A binder at this site on a bacterial ACT domain protein faces a mixed surface, where strands, a helix and loops place nonpolar side chains among lysines, arginines and exposed backbone. It has to cover the greasy parts without leaving polar groups buried and unpaired. All structures here are models, and each shift in binding is a computed prediction that no experiment has checked.

Target sequence: MYKNQIRLTLLTQEGEFSVSGTVFNEDTPKIVEINHFEMDIEPKGRMILFRNNDTPGVIGHVGTTLAKYNINIADFRLGRYGKEALAVILVDDEVSNEVIKELSSIKACLAIKYVVL

Starting nanobody: QVQLQESGGGLVQAGGSLRLSCAASAASFIAFLMGWYRQAPGKERAAAAAAYVNGDTDAADSVKGRFTISRDNAKNTVYLQMNSLKPEDTAVYYCAAYDLFTDSYDYWGQGTQVTVSS

Predicted starting complex, target first:
Amino acid sequence: MYKNQIRLTLLTQEGEFSVSGTVFNEDTPKIVEINHFEMDIEPKGRMILFRNNDTPGVIGHVGTTLAKYNINIADFRLGRYGKEALAVILVDDEVSNEVIKELSSIKACLAIKYVVL
Amino acid sequence: QVQLQESGGGLVQAGGSLRLSCAASAASFIAFLMGWYRQAPGKERAAAAAAYVNGDTDAADSVKGRFTISRDNAKNTVYLQMNSLKPEDTAVYYCAAYDLFTDSYDYWGQGTQVTVSS
């Protein structure tokens, strides 16, 4: 449970993206909620937002796809709500449109968004 | 910004078929649940069908088995195949994009008229 939630407006290359956040330990901002999906992740860097139907093996498939393109995962968080999940994947490398389109073809994928903060 | 343009509406006899198309101008089409809504005269706008990026779909009970939504993510286009049309299907049909990361319908097309005659 987080004491103080504030609205964070993230400026991306494609516009604004708003989430709920907090200043954890008074020094470190964290994203604590995107829509109904609770999580705990620093709001910086290259992020893949992957909304999915929470079936077995889906996260492994994402990891394998990123590895195919030599993209290293720096951090990973999963939030669950109902029968869905939201994966937030921080990566060390630039993610091309080709990679995003291949991830979007994964059977479990409900929607995908790439943001650079 | 997302701009949506419907096409394919018109006059059709009961029992006939019609296919609506919606072209989207979007940098990130795959971030949206795409849907078709309709508004009959004197009624509220109501959901007809929706399609997720992976091709999973949902449809209102009143059109199940008759209407089929599909989407082409490569062409940024969504379709509504309407079969076995009835006079009560007469409505303005709207294409809509639901942003699954902000949980809102921020984008609507202008609408296309479908008229089903007896």

Numbering is sequential along each chain, not an antibody scheme. All changes are in the binder, and target residues are identified as such. Each variant is compared with the parent sequence, the best design so far, which stays in place unless a replacement is stated.

## Variant 1

Arginine goes in place of Tyr52, which rests on target Leu110, and aspartate in place of Phe101, which nestles among target Phe17, Leu49, Arg51, Leu86, Ala111, Ile112 and Lys113. The pair is predicted to be strongly deleterious. No reliable binding pose emerges, plausibly because charged groups suit these largely nonpolar contacts poorly.

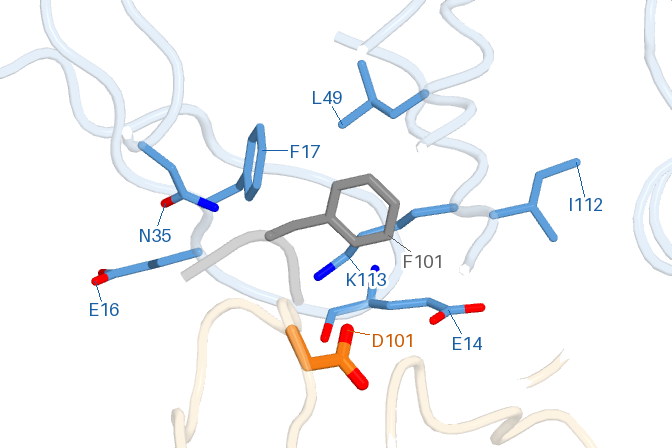
Aspartate in place of Phe101, overlaid on the parent's pose near target Phe17, Leu49 and Ile112, with the old side chain gray, the new one orange and target residues blue. Dashes in these pictures mark polar contacts in a single prediction; the text goes by what most predictions agree on, which may be fewer bonds.

## Variant 2

Histidine in place of Tyr52 comes with leucine in place of Val53, which contacts target Cys109, Leu110 and Ala111 and hydrogen-bonds to Leu110 backbone to backbone. The modelled interface deteriorates sharply. With no trustworthy pose to inspect, one can only infer that this stretch is sensitive to side-chain shape.

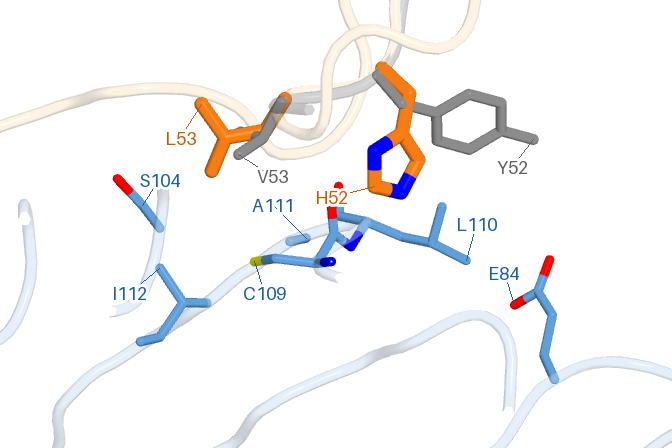
Histidine and leucine in place of Tyr52 and Val53, overlaid on the parent's pose beside target Cys109 to Ile112.

## Variant 3

This variant has asparagine in place of Ile30 and alanine in place of Asp106. Ile30 lies against target Ile100, Ser104 and Ile112 and bonds to the Ile112 backbone, while Asp106 has no lasting contact. The changes are expected to help, and this becomes the parent sequence.

Asn30 keeps only the contacts with target Ile112, and Ala31 adds another backbone hydrogen bond to that residue. Ser28 now hydrogen-bonds to target Glu14, and Asp103 forms a salt bridge with target Arg7. CDR1 may sit better along the strand, though a contribution from Ala106, still out of contact, cannot be excluded.

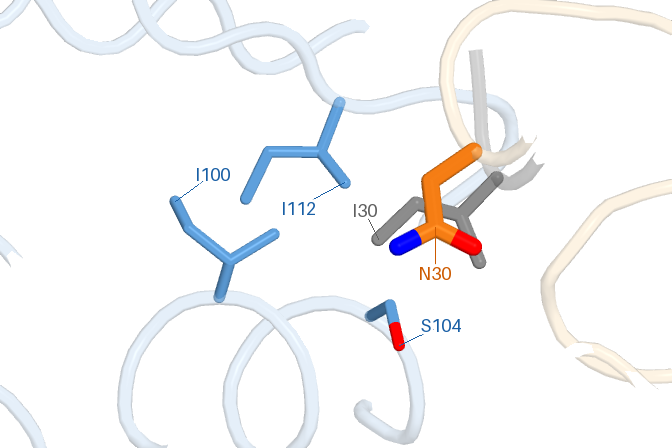
Asparagine in place of Ile30, with target Ile100, Ser104 and Ile112.

## Variant 4

Tyrosine stands in place of Ser28, the partner of target Glu14, and isoleucine in place of Thr102, which leans on target Phe17. Together they are predicted to destabilize the complex. The pose shifts, with Tyr28 against target Ile100 and Lys101 and Ile102 only grazing the surface. Tyr98 and Leu100 gain contacts, but Asn30 and Ala31 lose their backbone bonds to target Ile112, which probably costs more than the gains repay.

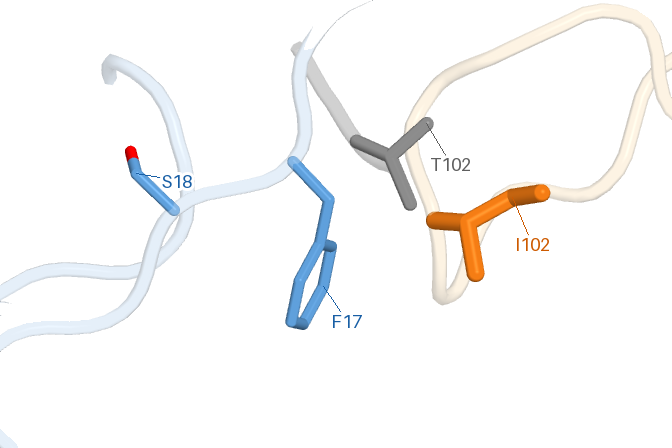
Isoleucine in place of Thr102, with target Phe17 and Ser18.

## Variant 5

Proline in place of Ala27, which touches target Glu14, accompanies isoleucine in place of Asn30, which bonds to target Ile112. This is expected to hurt. Pro27 makes no steady contact, Ile30 merely brushes target Lys101 and Ser104, and Ala31 loses hold of target Ile112 and Lys113. Both new residues restrict backbone conformation, so either could pull CDR1 off the strand.

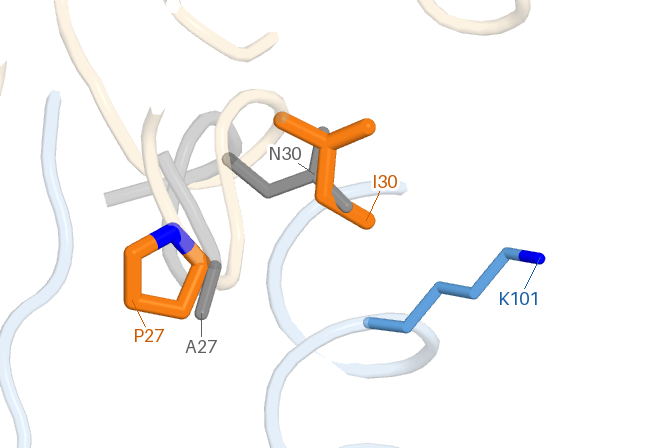
Proline and isoleucine in place of Ala27 and Asn30 near target Lys101, with the parent overlaid on the new pose.

## Variant 6

The changes are threonine in place of Asp58 and lysine in place of Tyr98, two residues without persistent target contacts. They are predicted to be beneficial, and both pass into the parent sequence. Neither new side chain engages the target steadily, so the contacts do not explain the gain.

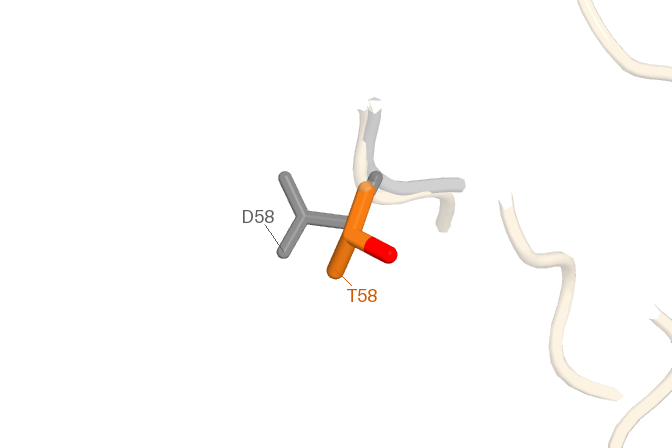
Threonine in place of Asp58, with no target residue close enough to draw.

## Variant 7

Leucine goes in place of Phe29, which has no regular contact, and glycine in place of Ala31, which bonds to the backbone of target Ile112 and touches target Lys113. The result is predicted to be neutral. Leu29 stays uninvolved and Gly31 only skims the strand. Losses include the Ser28 bond to target Glu14 and the Asp99 salt bridge to target Lys113, perhaps offset by new Asp103 links to target Asn35 and Arg51.

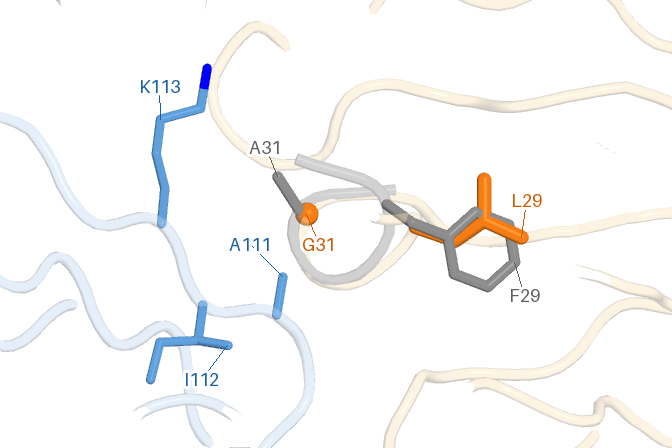
Leucine and glycine in place of Phe29 and Ala31, with target Ala111, Ile112 and Lys113.

## Variant 8

Glycine in place of Ala31 is now paired with isoleucine in place of Asn30, altering both residues that bond to the backbone of target Ile112. The modelled interface deteriorates badly. Ile30 contacts target Ser104 and Ile112, but the backbone bonds vanish, as do CDR1's contacts with target Glu14. Since Gly31 is tolerated in variant 7, suspicion falls on Ile30 or the combination.

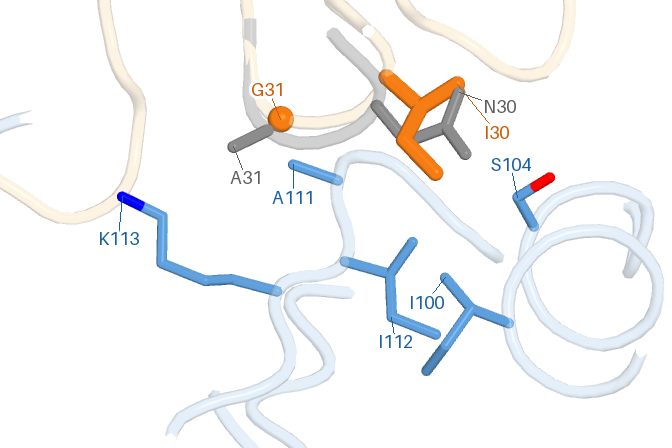
Isoleucine and glycine in place of Asn30 and Ala31, with target Ser104, Ile112 and Lys113.

## Variant 9

Here aspartate is in place of Leu100 and asparagine in place of Asp103. Leu100 covers target Arg51 and Ala111 while its backbone bonds to target Asn35 and Arg51; in this parent, Asp103 only brushes target Asn35 and His36. The pair is expected to hurt greatly, and the pose becomes uncertain. Despite the nearby arginine, position 100 may need nonpolar bulk more than an opposite charge.

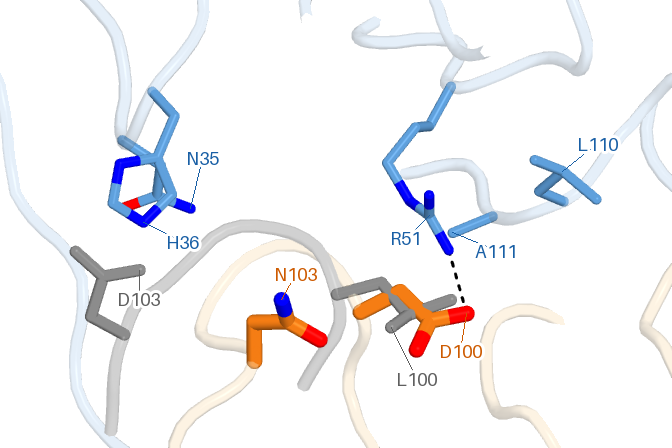
Aspartate and asparagine in place of Leu100 and Asp103, with target Asn35, His36, Arg51 and Ala111.

## Variant 10

Isoleucine sits in place of Ala27, next to target Glu14, and arginine in place of Tyr52, on target Leu110. The prediction is a large destabilization of the complex. Ile27 falls out of contact, and although Arg52 still reaches target Leu110, Val53 loses its packing there and on target Ala111. The tyrosine ring may help seat its neighbor in a way a flexible chain cannot.

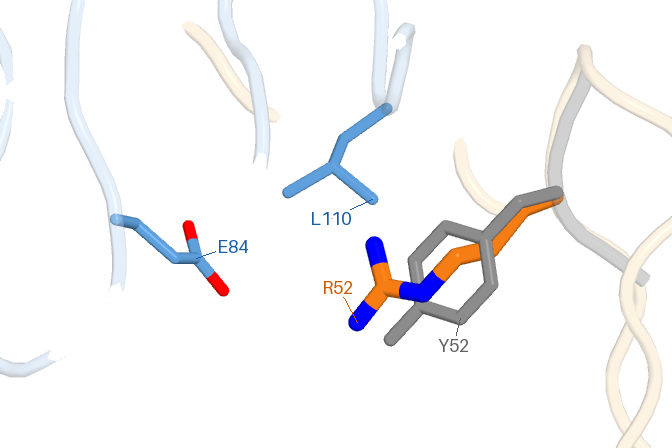
Arginine in place of Tyr52, with target Glu84 and Leu110.

## Variant 11

Isoleucine in place of Ser28, the hydrogen-bond partner of target Glu14, joins asparagine in place of Phe101, which fills the patch around target Leu49 and Leu86. These are predicted to be severely deleterious, leaving no dependable pose. Even an uncharged polar residue seems a poor substitute for the ring, though losing the serine hydroxyl may also matter.

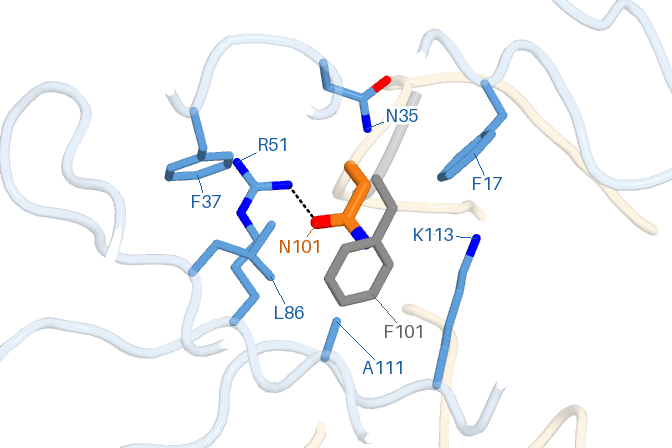
Asparagine in place of Phe101, with target Phe17, Arg51, Leu86 and Ala111.

## Variant 12

Lysine goes in place of Asn30 and isoleucine in place of Ala31, both backbone partners of target Ile112. A large loss of binding is predicted, and the model finds no convincing placement. Lys30 could be repelled by target Lys101, or Ile31 could crowd the strand.

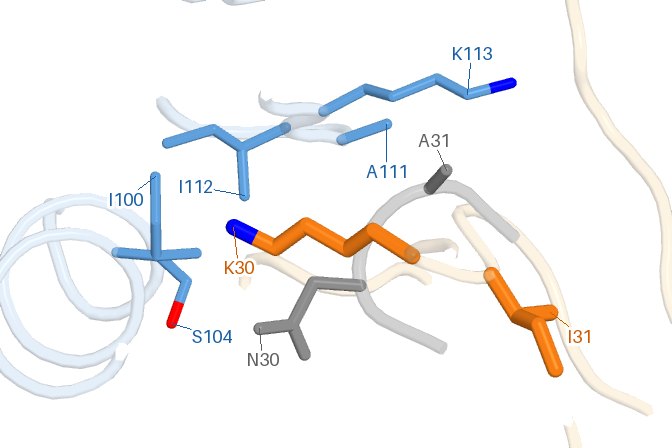
Lysine and isoleucine in place of Asn30 and Ala31, overlaid on the parent's pose near target Ser104, Ile112 and Lys113.

## Variant 13

Histidine in place of Tyr52, on target Leu110, is combined with proline in place of Val53, which here contacts target Ser104 and Cys109 to Ala111. The changes are expected to hurt badly, and no pose is well defined. Proline lacks a backbone NH and may distort this segment, but the histidine, shared with variant 2, could account for both results.

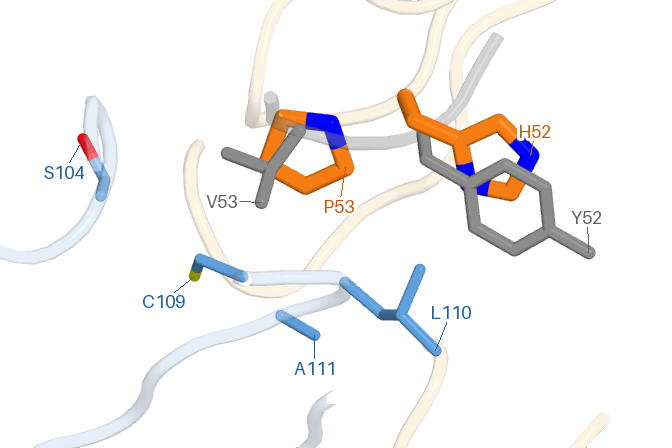
Histidine and proline in place of Tyr52 and Val53, with target Ser104 and Cys109 to Ala111.

## Variant 14

This variant puts leucine in place of Ala31, beside target Ile112 and Lys113, and valine in place of Thr102, on target Phe17. It is predicted to destabilize the complex greatly, with no credible pose. Valine matches threonine in shape, which points toward crowding at position 31, although the missing hydroxyl is another candidate.

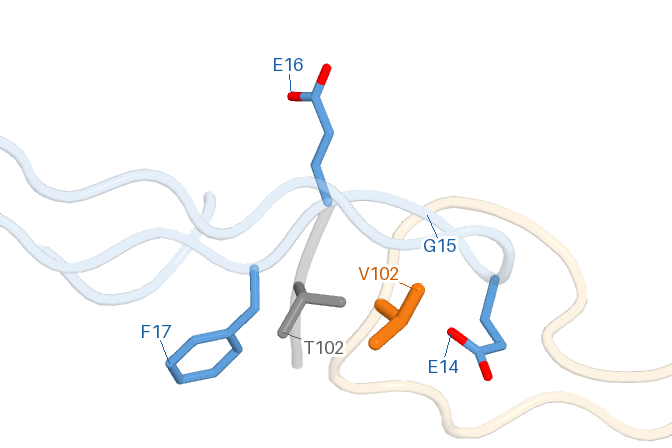
Valine in place of Thr102, with target Glu14 to Phe17.

## Variant 15

Leucine in place of Asn30, which bonds to target Ile112, comes with glutamate in place of Asp56, which forms a salt bridge with target Lys107. The modelled interface improves, and this becomes the parent sequence.

Leu30 keeps the backbone bond and packs against target Lys101, Ser104 and Ile112. Glu56 trades the salt bridge for a hydrogen bond to target Asn53, and Asn54 now bonds to target Cys109 through its own backbone. Like asparagine and unlike isoleucine, leucine is unbranched at the beta carbon, so it may reach the helix without straining the strand pairing. The two changes cannot be credited separately.

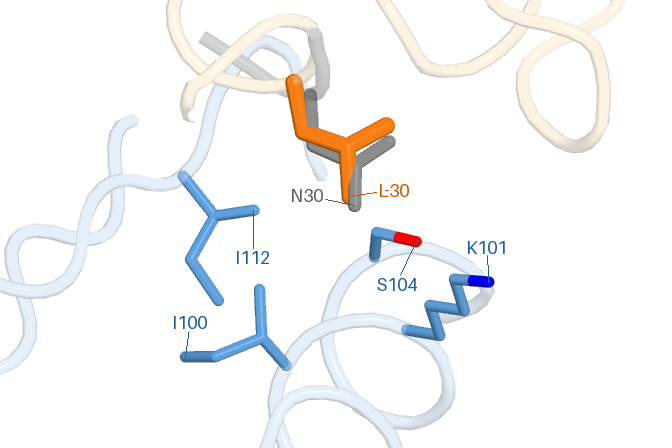
Leucine in place of Asn30, with target Ile100, Lys101, Ser104 and Ile112.

## Variant 16

Asparagine goes in place of Asp99, the salt-bridge partner of target Lys113, and methionine in place of Leu100, on target Arg51 and Ala111. Predicted binding is essentially unchanged. Met100 reproduces leucine's contacts, consistent with a preference for nonpolar bulk. Asn99 disengages, but Ser28 gains a hydrogen bond to target Lys113, which may compensate.

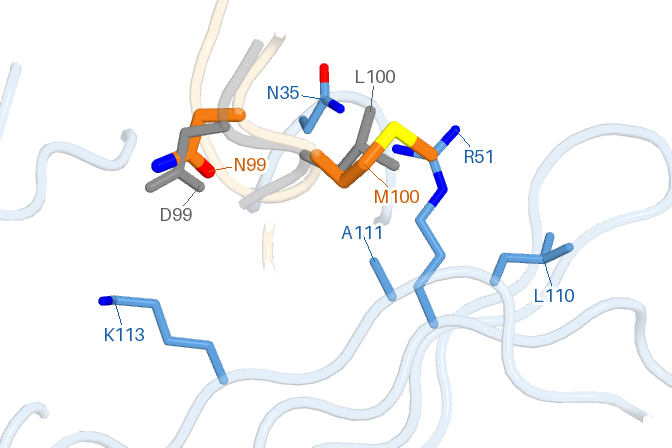
Asparagine and methionine in place of Asp99 and Leu100, with target Asn35, Arg51, Ala111 and Lys113.

## Variant 17

Arginine in place of Leu30, which touches target Lys101, Ser104 and Ile112, is paired with serine in place of Tyr52, on target Leu110. The outcome is predicted to be highly deleterious, and the pose is unresolved. Positive charge near the target lysine and loss of the aromatic ring are both plausible causes.

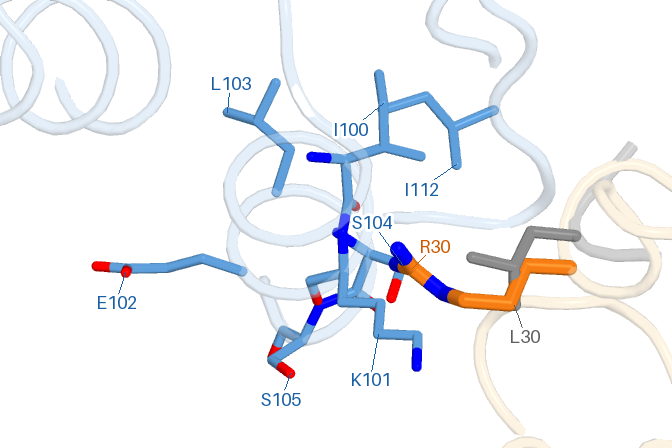
Arginine in place of Leu30, overlaid on the parent's pose beside target Ile100 to Ser105 and Ile112.

## What the target asks of a binder

Variant 15 is the best design overall, carrying Leu30, Glu56, Thr58, Lys98 and Ala106. It is predicted to bind far better than the starting nanobody, with a confidently modelled interface.

Final sequence: QVQLQESGGGLVQAGGSLRLSCAASAASFLAFLMGWYRQAPGKERAAAAAAYVNGETTAADSVKGRFTISRDNAKNTVYLQMNSLKPEDTAVYYCAAKDLFTDSYAYWGQGTQVTVSS

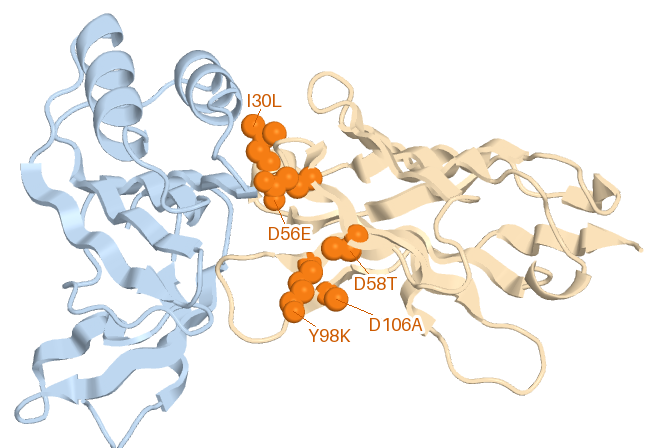
The final complex, with the target pale blue, the binder pale orange and side chains that differ from the start as orange spheres.

The predictions favor backbone pairing along target Cys109 to Ile112, supplied by binder positions 30, 31, 53 and 54, with nonpolar packing alongside. They favor leucine or asparagine at 30, a small residue at 31, tyrosine at 52, valine at 53, and leucine or methionine at 100. The broadest contact comes from Phe101, in the patch around target Leu49 and Leu86. Around this core, Ser28, Glu56 and Asp103 meet target Glu14, Asn53 and Arg7, and Thr102 rests on target Phe17, while the Asp99 salt bridge appears replaceable.

The models argue against isoleucine or positive charge at 30, bulk at 31, replacing Tyr52, proline at 53, aspartate at 100 and small polar residues at 101. Because every change comes with a partner, these preferences are inferences from paired results.